Q: The target is the FAD assembly factor SdhE from Pseudomonadota: MTGDAELETRRKRLLYRSVYRGNKENDILLGQFAQAHIEGFGALELDQYERLLNTSDNDIFDWITGKADVPPEADTPVLRQLLAFKVRF

The starting nanobody is: QVQLVESGGGLVQAGGSLRLSCAVSGRTSNVLNMGWFRQAPGKEREFVAGILVSSGFTYVADSAKGRFTISRDNAKNSVYLQMDSLKPEDTALYYCAARAFVTDSYGRTVAQWTYWGQGTQVTVSS

Predicted structure:
């Protein structure tokens, strides 16, 4: 499997994880975000996004709403794109 | 810079309603969230309600669920807090706030509640 095929397989896996988290608000937000952005993610962005998806739904929600500050170790360009993303509910 | 000016505070009896307004002006392109916070005497400032500017999604603190509603009117550049079923424990100075990307001391862009109004007093009598 070549580097491009590995990236495409990874994009499909992370898109699936974005849509099926089991929290209605986060499924909509992360699902729409991934559908809009994941085809443009290279290896670096996919690393940042996977780390974000490994984070609890409560932490993600608290960061999006501003109930909690984003810790420096989680503050990536991909998270900043998510914070600014226009979702349709 | 974002400038925020609250109005609509006052004295109201328990069980009553009040609508707070926040006039928003200045450069808002970096604003991610608008929100309301409150601070009672001797207590720390606490979150009350917020809205994601990008989507219009609203959220409220547990203490305000079912009673308070935040809304935004883009045409009037205003944010509102409708407060119903008021209780004496809602007595506080209420602040409008805006959360935006700012650069920290390490040169990284972080999201913070940076812009604050001067506050409007809400007093709920028993």
């Amino acid at each position: 499997m070549t580097g491009d095929a590995e990236l495409e397989t990874r994009r499909k896996r992370l898109l699936y994880r974005s849509v099926y988290r089991g929290n209605k608000e986060n499924d909509i937000l992360l699902g729409q975000f991934a559908q809009a952005h994941i085809e443009g993610f290279g290896a670096l962005e996919l690393d940042q996004y996977e780390r974000l998806l490994n984070t609890s739904d409560n932490d993600i929600f608290d960061w999006i709403t501003g109930k909690a500050d984003v810790p420096p170790e989680a503050d990536t360009p991909v998270l900043r794109q998510l914070l600014a993303f226009k979702v349709r509910f | 810079q974002v400038q925020l000016v609250e109005s609509g505070g006052g004295l109201v009896q328990a069980g009553g309603s009040l609508r707070l307004s926040c006039a928003v002006s200045g450069r808002t392109s970096n604003v991610l969230n608008m929100g309301w916070f409150r601070q009672a005497p001797g207590k720390e400032r606490e979150f009350v309600a917020g809205i994601l500017v990008s989507s219009g999604f609203t959220y409220v603190a547990d203490s305000a669920k079912g009673r308070f509603t935040i809304s935004r009117d883009n045409a009037k550049n205003s944010v509102y807090l409708q407060m119903d079923s008021l209780k004496p424990e809602d007595t506080a100075l209420y602040y409008c706030a805006a959360r935006a990307f700012v650069t920290d001391s390490y040169g990284r862009t972080v999201a913070q509640w940076t812009y604050w109004g001067q506050g409007t007093q809400v007093t709920v009598s028993s």

Where do they meet?

A: The site spans SdhE helix residues, including E25, I28, L29, F61, W63 to T65, R80 and L83, and loop residues such as G66, K67, F85 to V87 and F89. Structures and outcomes alike are computed, not measured, with each effect resting on a model's assessment of the interface. Numbering is sequential along each chain and follows no antibody scheme.

Q: What does the nanobody replacement F57->R do?

A: F57, in CDR2, rests against SdhE's E25, F61 and F89. The variant is a poorer predicted binder. It has no reliable pose, but a charged side chain probably suits this partly aromatic patch less well.

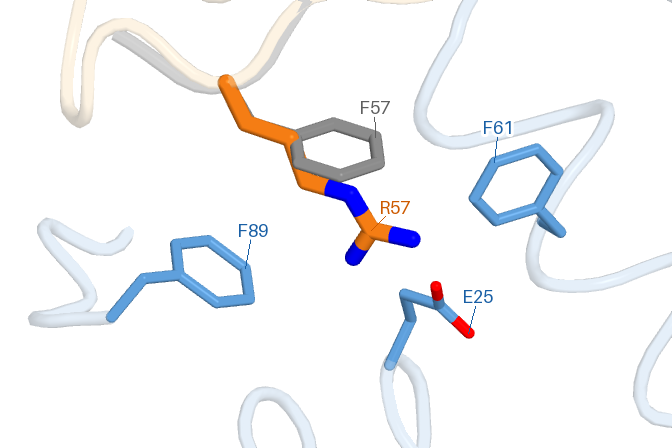
F57->R laid onto the earlier pose, with the old side chain gray, the new one orange and SdhE's E25, F61 and F89 blue. Here and below, any dashes link polar atoms that lie close in one sampled model; the description keeps to bonds found in a majority of the models.

Q: And Y59->G, also in CDR2?

A: Y59 lies against SdhE's T65 and hydrogen-bonds to its backbone. Predicted binding is far stronger, and this becomes the baseline. Glycine only grazes T65, but the framework gains contacts: F47 meets target G66, while V60 makes a backbone hydrogen bond and D62 a salt bridge to target K67. Removing the ring may let the framework settle closer.

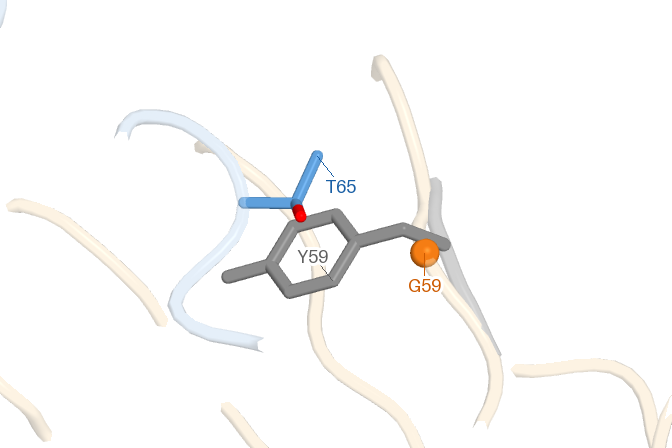
Y59->G beside SdhE's T65, with the old binder laid onto the new pose.

Q: What about S54->L?

A: This CDR2 serine hydrogen-bonds to the backbone of SdhE's F85. The predicted effect is strongly negative. Leucine touches target A84 and K86, which apparently cannot make up for the missing hydroxyl.

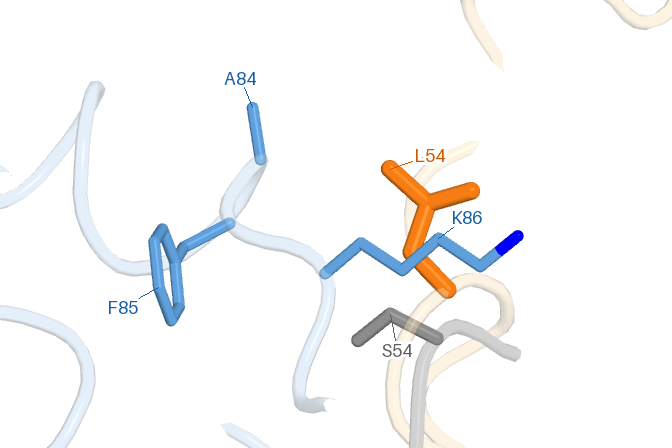
S54->L with SdhE's A84, F85 and K86.

Q: How does R99->N fare in CDR3?

A: R99 hydrogen-bonds to SdhE's W63 backbone and leans on its G66. The replacement is predicted to be very harmful. No dependable pose emerges; asparagine may be too short to reach that backbone.

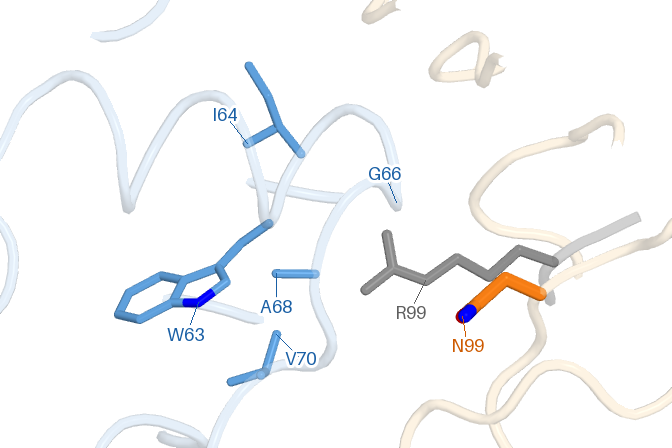
R99->N with SdhE's W63, I64, G66, A68 and V70.

Q: What happens with G50->N?

A: G50, in CDR2, makes only faint contact with SdhE's T65. Predicted binding is much weaker. The variant's placement is uncertain, though there may simply be no room for a side chain here.

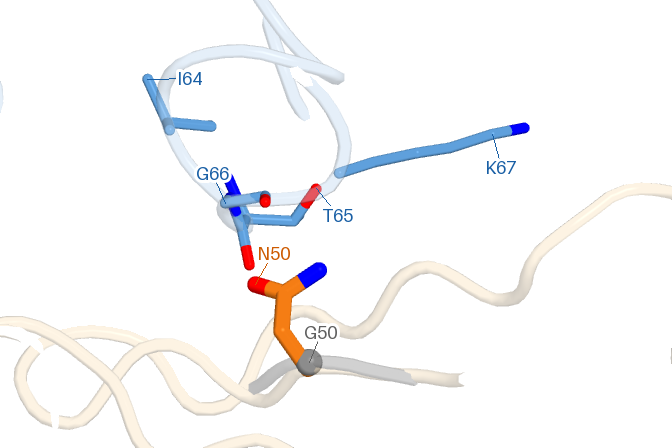
G50->N laid onto the earlier pose, near SdhE's I64 to K67.

Q: And G59->H together with F101->Q?

A: G59 grazes SdhE's T65, while F101 in CDR3 sits against its R80 and L83. This is a far poorer predicted binder. Histidine contacts target F61, D62, T65 and K67, hydrogen-bonding to both charged residues, but nanobody V60 loses its bond to K67. Glutamine keeps only the R80 contact. Crowding at 59 or lost hydrophobic packing at 101 could be responsible.

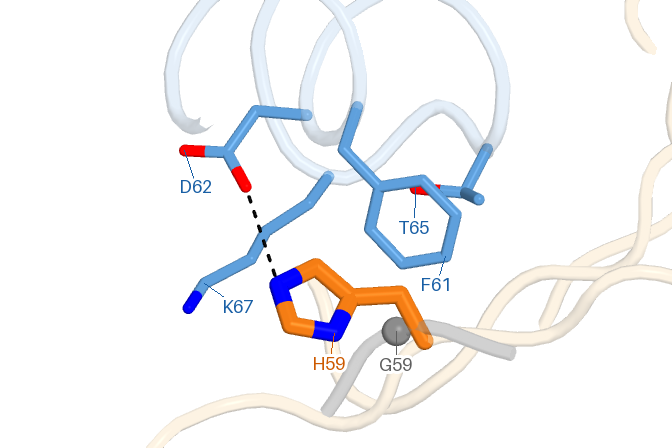
G59->H with SdhE's F61, D62, T65 and K67.

Q: What does T109->D do?

A: T109, in CDR3, hydrogen-bonds through its backbone to SdhE's R80. The replacement is predicted to be harmless but no help, so the baseline stays. Aspartate keeps the bond, presumably because it does not depend on the side chain.

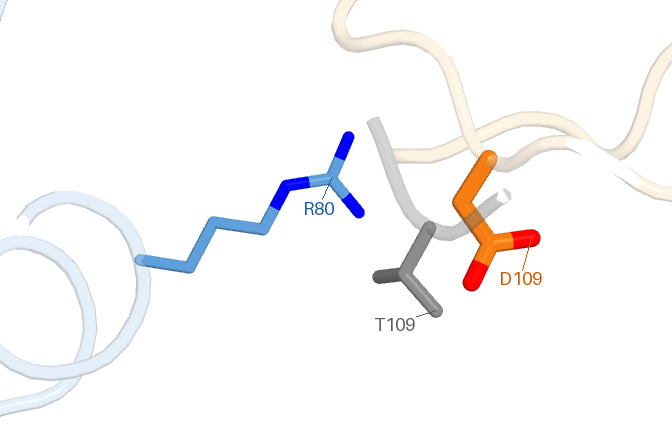
T109->D beside SdhE's R80.

Q: How about S55->F, in CDR2?

A: S55 touches SdhE's V87. Predicted binding is weaker. Phenylalanine reaches target I28, L29, Q32, F85 and V87, yet nanobody F57 loses contact with target F89. The new ring may gain its contacts at its neighbor's expense.

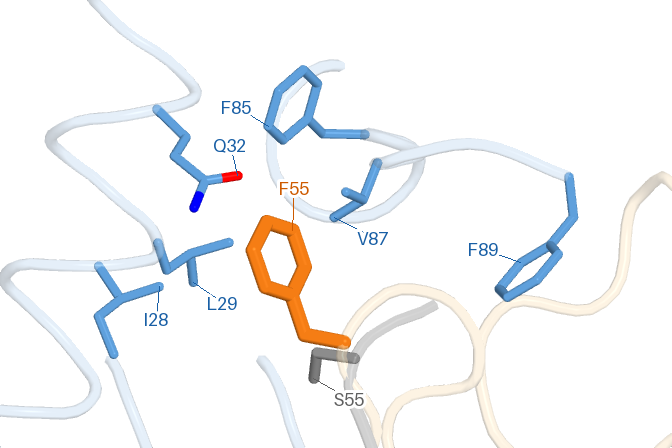
S55->F with SdhE's I28, L29, Q32, F85, V87 and F89.

Q: And S55->L?

A: Starting again from serine against SdhE's V87, the predicted effect is negative. Leucine meets target L29 and V87, and nanobody F101 gains target A84, but F57 again parts from F89. That repeated loss suggests bulk at 55 disturbs F57.

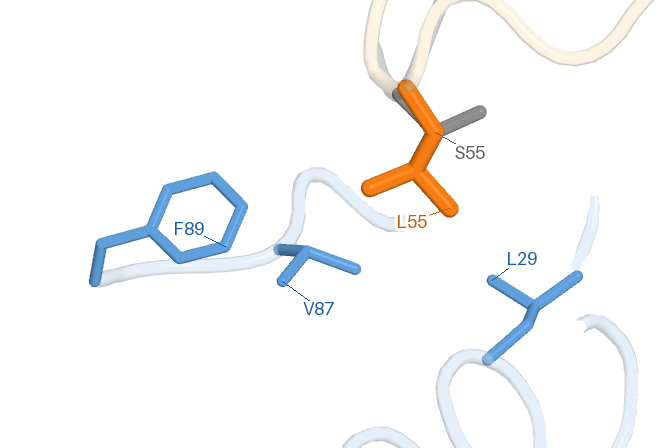
S55->L with SdhE's L29, V87 and F89.

Q: What about S54->D?

A: It replaces the serine bonded to SdhE's F85 backbone. The variant is a much poorer predicted binder. Aspartate lies against target K86 without forming a salt bridge, and probably fails because it cannot donate serine's hydrogen bond.

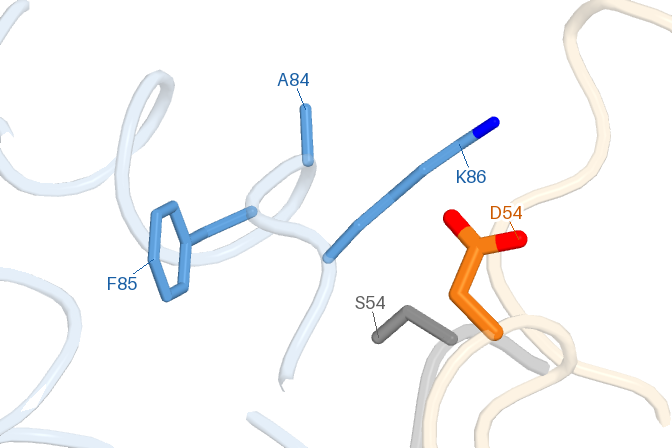
S54->D with SdhE's A84, F85 and K86.

Q: How does N33->W fare in CDR1?

A: N33 hydrogen-bonds to SdhE's backbone at I64 and T65. Tryptophan is predicted to be very harmful. The complex cannot be modelled with confidence; a large ring seems unlikely to reproduce the small amide's bonds.

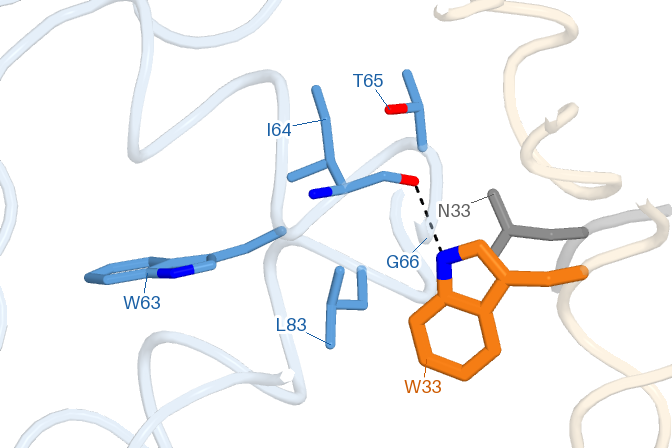
N33->W with SdhE's W63 to G66 and L83.

Q: What comes of pairing L52->I with V110->L?

A: L52, in CDR2, rests on SdhE's I64, and V110, in CDR3, just brushes its D75. Predicted binding is stronger, so both join the baseline. Isoleucine contacts target I64 and T65, L110 remains peripheral, and nanobody L32 loses target L83. Isoleucine's branching may fit this helix better, but neither replacement is tested alone.

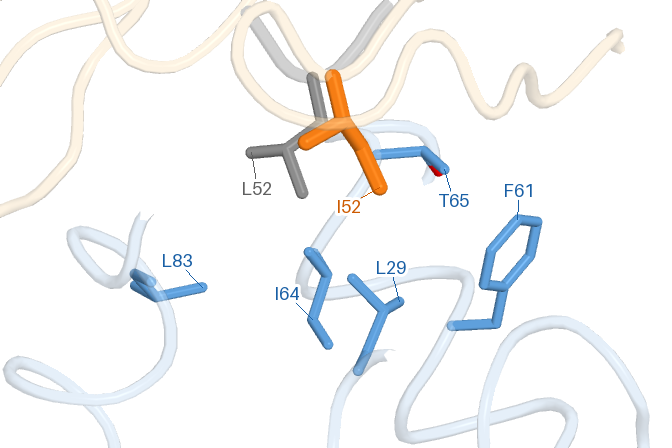
L52->I with SdhE's L29, F61, I64, T65 and L83.

Q: And G59->A?

A: Glycine scarcely reaches SdhE's T65. The predicted effect is positive, and alanine enters the baseline. It nestles against target T65 and K67, while nanobody N33 gains packing against T65. A methyl group plausibly fills a small gap without holding the framework away.

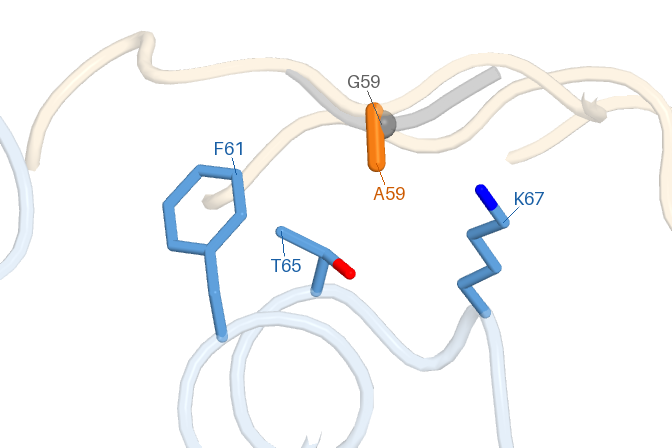
G59->A with SdhE's F61, T65 and K67.

Q: What does W113->Y do in CDR3?

A: W113 covers SdhE's G66 and hydrogen-bonds to its backbone. Predicted binding is far weaker. Tyrosine keeps both interactions, so its own contacts do not explain this. Nanobody N33 loses its bond to target I64 and its packing against T65, which may contribute.

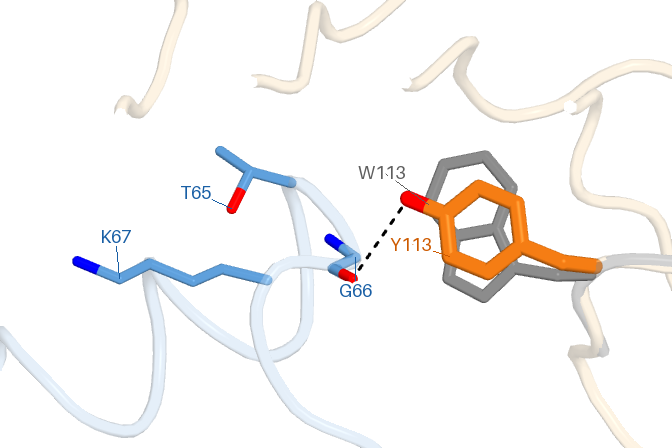
W113->Y with SdhE's T65, G66 and K67.

Q: How about N33->R with T58->Y?

A: N33 bonds to SdhE's I64 and T65 backbone, while T58, in CDR2, skims its F61 and T65. The pair is predicted to be very harmful. Arginine bonds to the target backbone at I64 and L83, and Y58 stays marginal. Nanobody S54, R99 and F101 lose contacts with target F85, G66 and R80, respectively. The longer arginine may shift the interface, although its effect is not isolated.

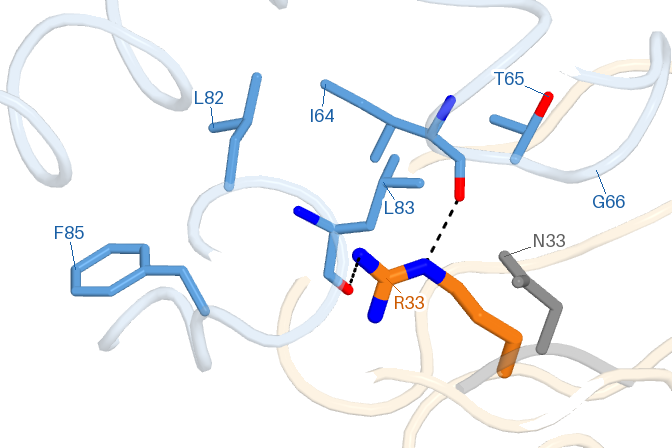
N33->R with SdhE's I64, T65, G66, L82, L83 and F85.

Q: And S54->E?

A: In this baseline, serine bonds to SdhE's F85 backbone and touches its K86. The variant is a poorer predicted binder. Glutamate keeps only the K86 contact, again pointing to the lost hydrogen bond.

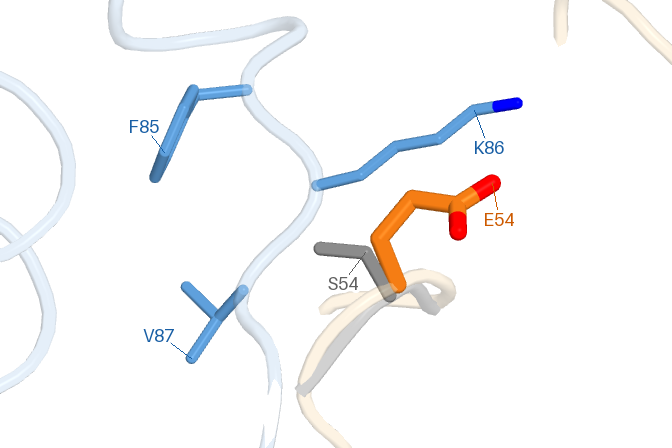
S54->E with SdhE's F85, K86 and V87.

Q: What happens when F57->G accompanies R99->N?

A: F57 now contacts SdhE's E25, I28, L29, F61 and F89, and R99 still engages its W63 and G66. The predicted effect is strongly negative. There is no trustworthy pose, but the pair presumably removes two anchors, and R99->N is already predicted to be very harmful alone.

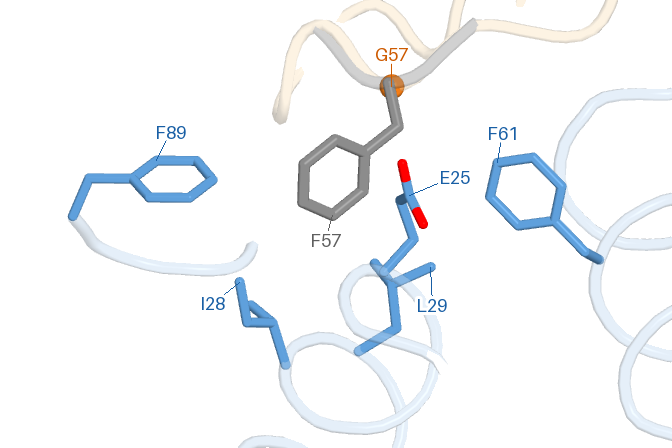
F57->G laid onto the earlier pose, near SdhE's E25, I28, L29, F61 and F89.

Q: What about R99->H?

A: Arginine bonds to SdhE's W63 backbone and lies along its G66. Predicted binding is much weaker with histidine. The pose is unresolved; like asparagine, histidine probably lacks the reach or steady positive charge needed here.

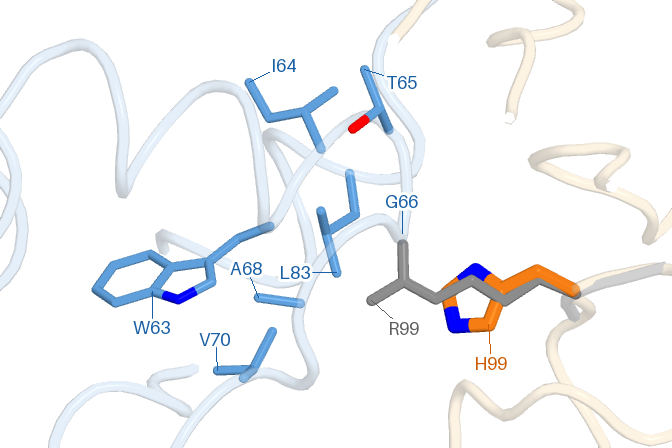
R99->H laid onto the earlier pose, near SdhE's W63 to G66, A68, V70 and L83.

Q: Which design comes out best?

A: The one carrying L52->I, Y59->A and V110->L, a far better predicted binder than the start, with a confidently modelled interface: QVQLVESGGGLVQAGGSLRLSCAVSGRTSNVLNMGWFRQAPGKEREFVAGIIVSSGFTAVADSAKGRFTISRDNAKNSVYLQMDSLKPEDTALYYCAARAFVTDSYGRTLAQWTYWGQGTQVTVSS

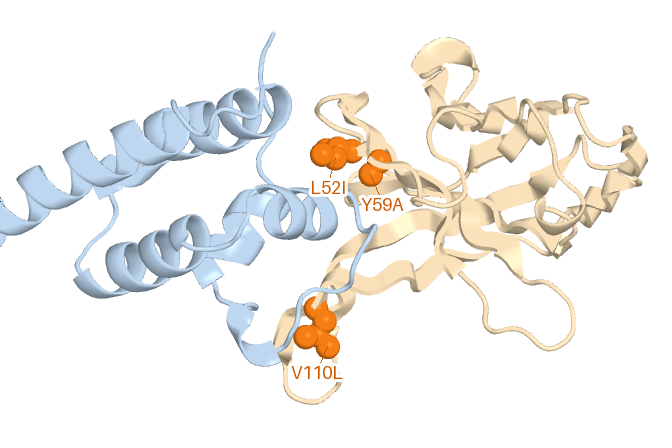
The final complex, with SdhE pale blue, the nanobody pale orange and side chains that differ from the start as orange spheres.

Q: So what does SdhE want from a binder?

A: The predictions favor side chains that hydrogen-bond to its exposed backbone: a small amide at nanobody position 33, serine's hydroxyl at 54, a long arginine at 99 and tryptophan at 113. They also favor phenylalanine at 57 on the largely hydrophobic patch around target F61 and F89. Nanobody I52 and F101 add nonpolar packing, though the evidence for them comes only from paired replacements.

Small residues are favored nearby: glycine at 50, serine at 55 and alanine at 59, the last apparently letting framework V60 and D62 engage target K67. The predictions argue against adding bulk at those positions, or trading a backbone hydrogen bond for extra packing.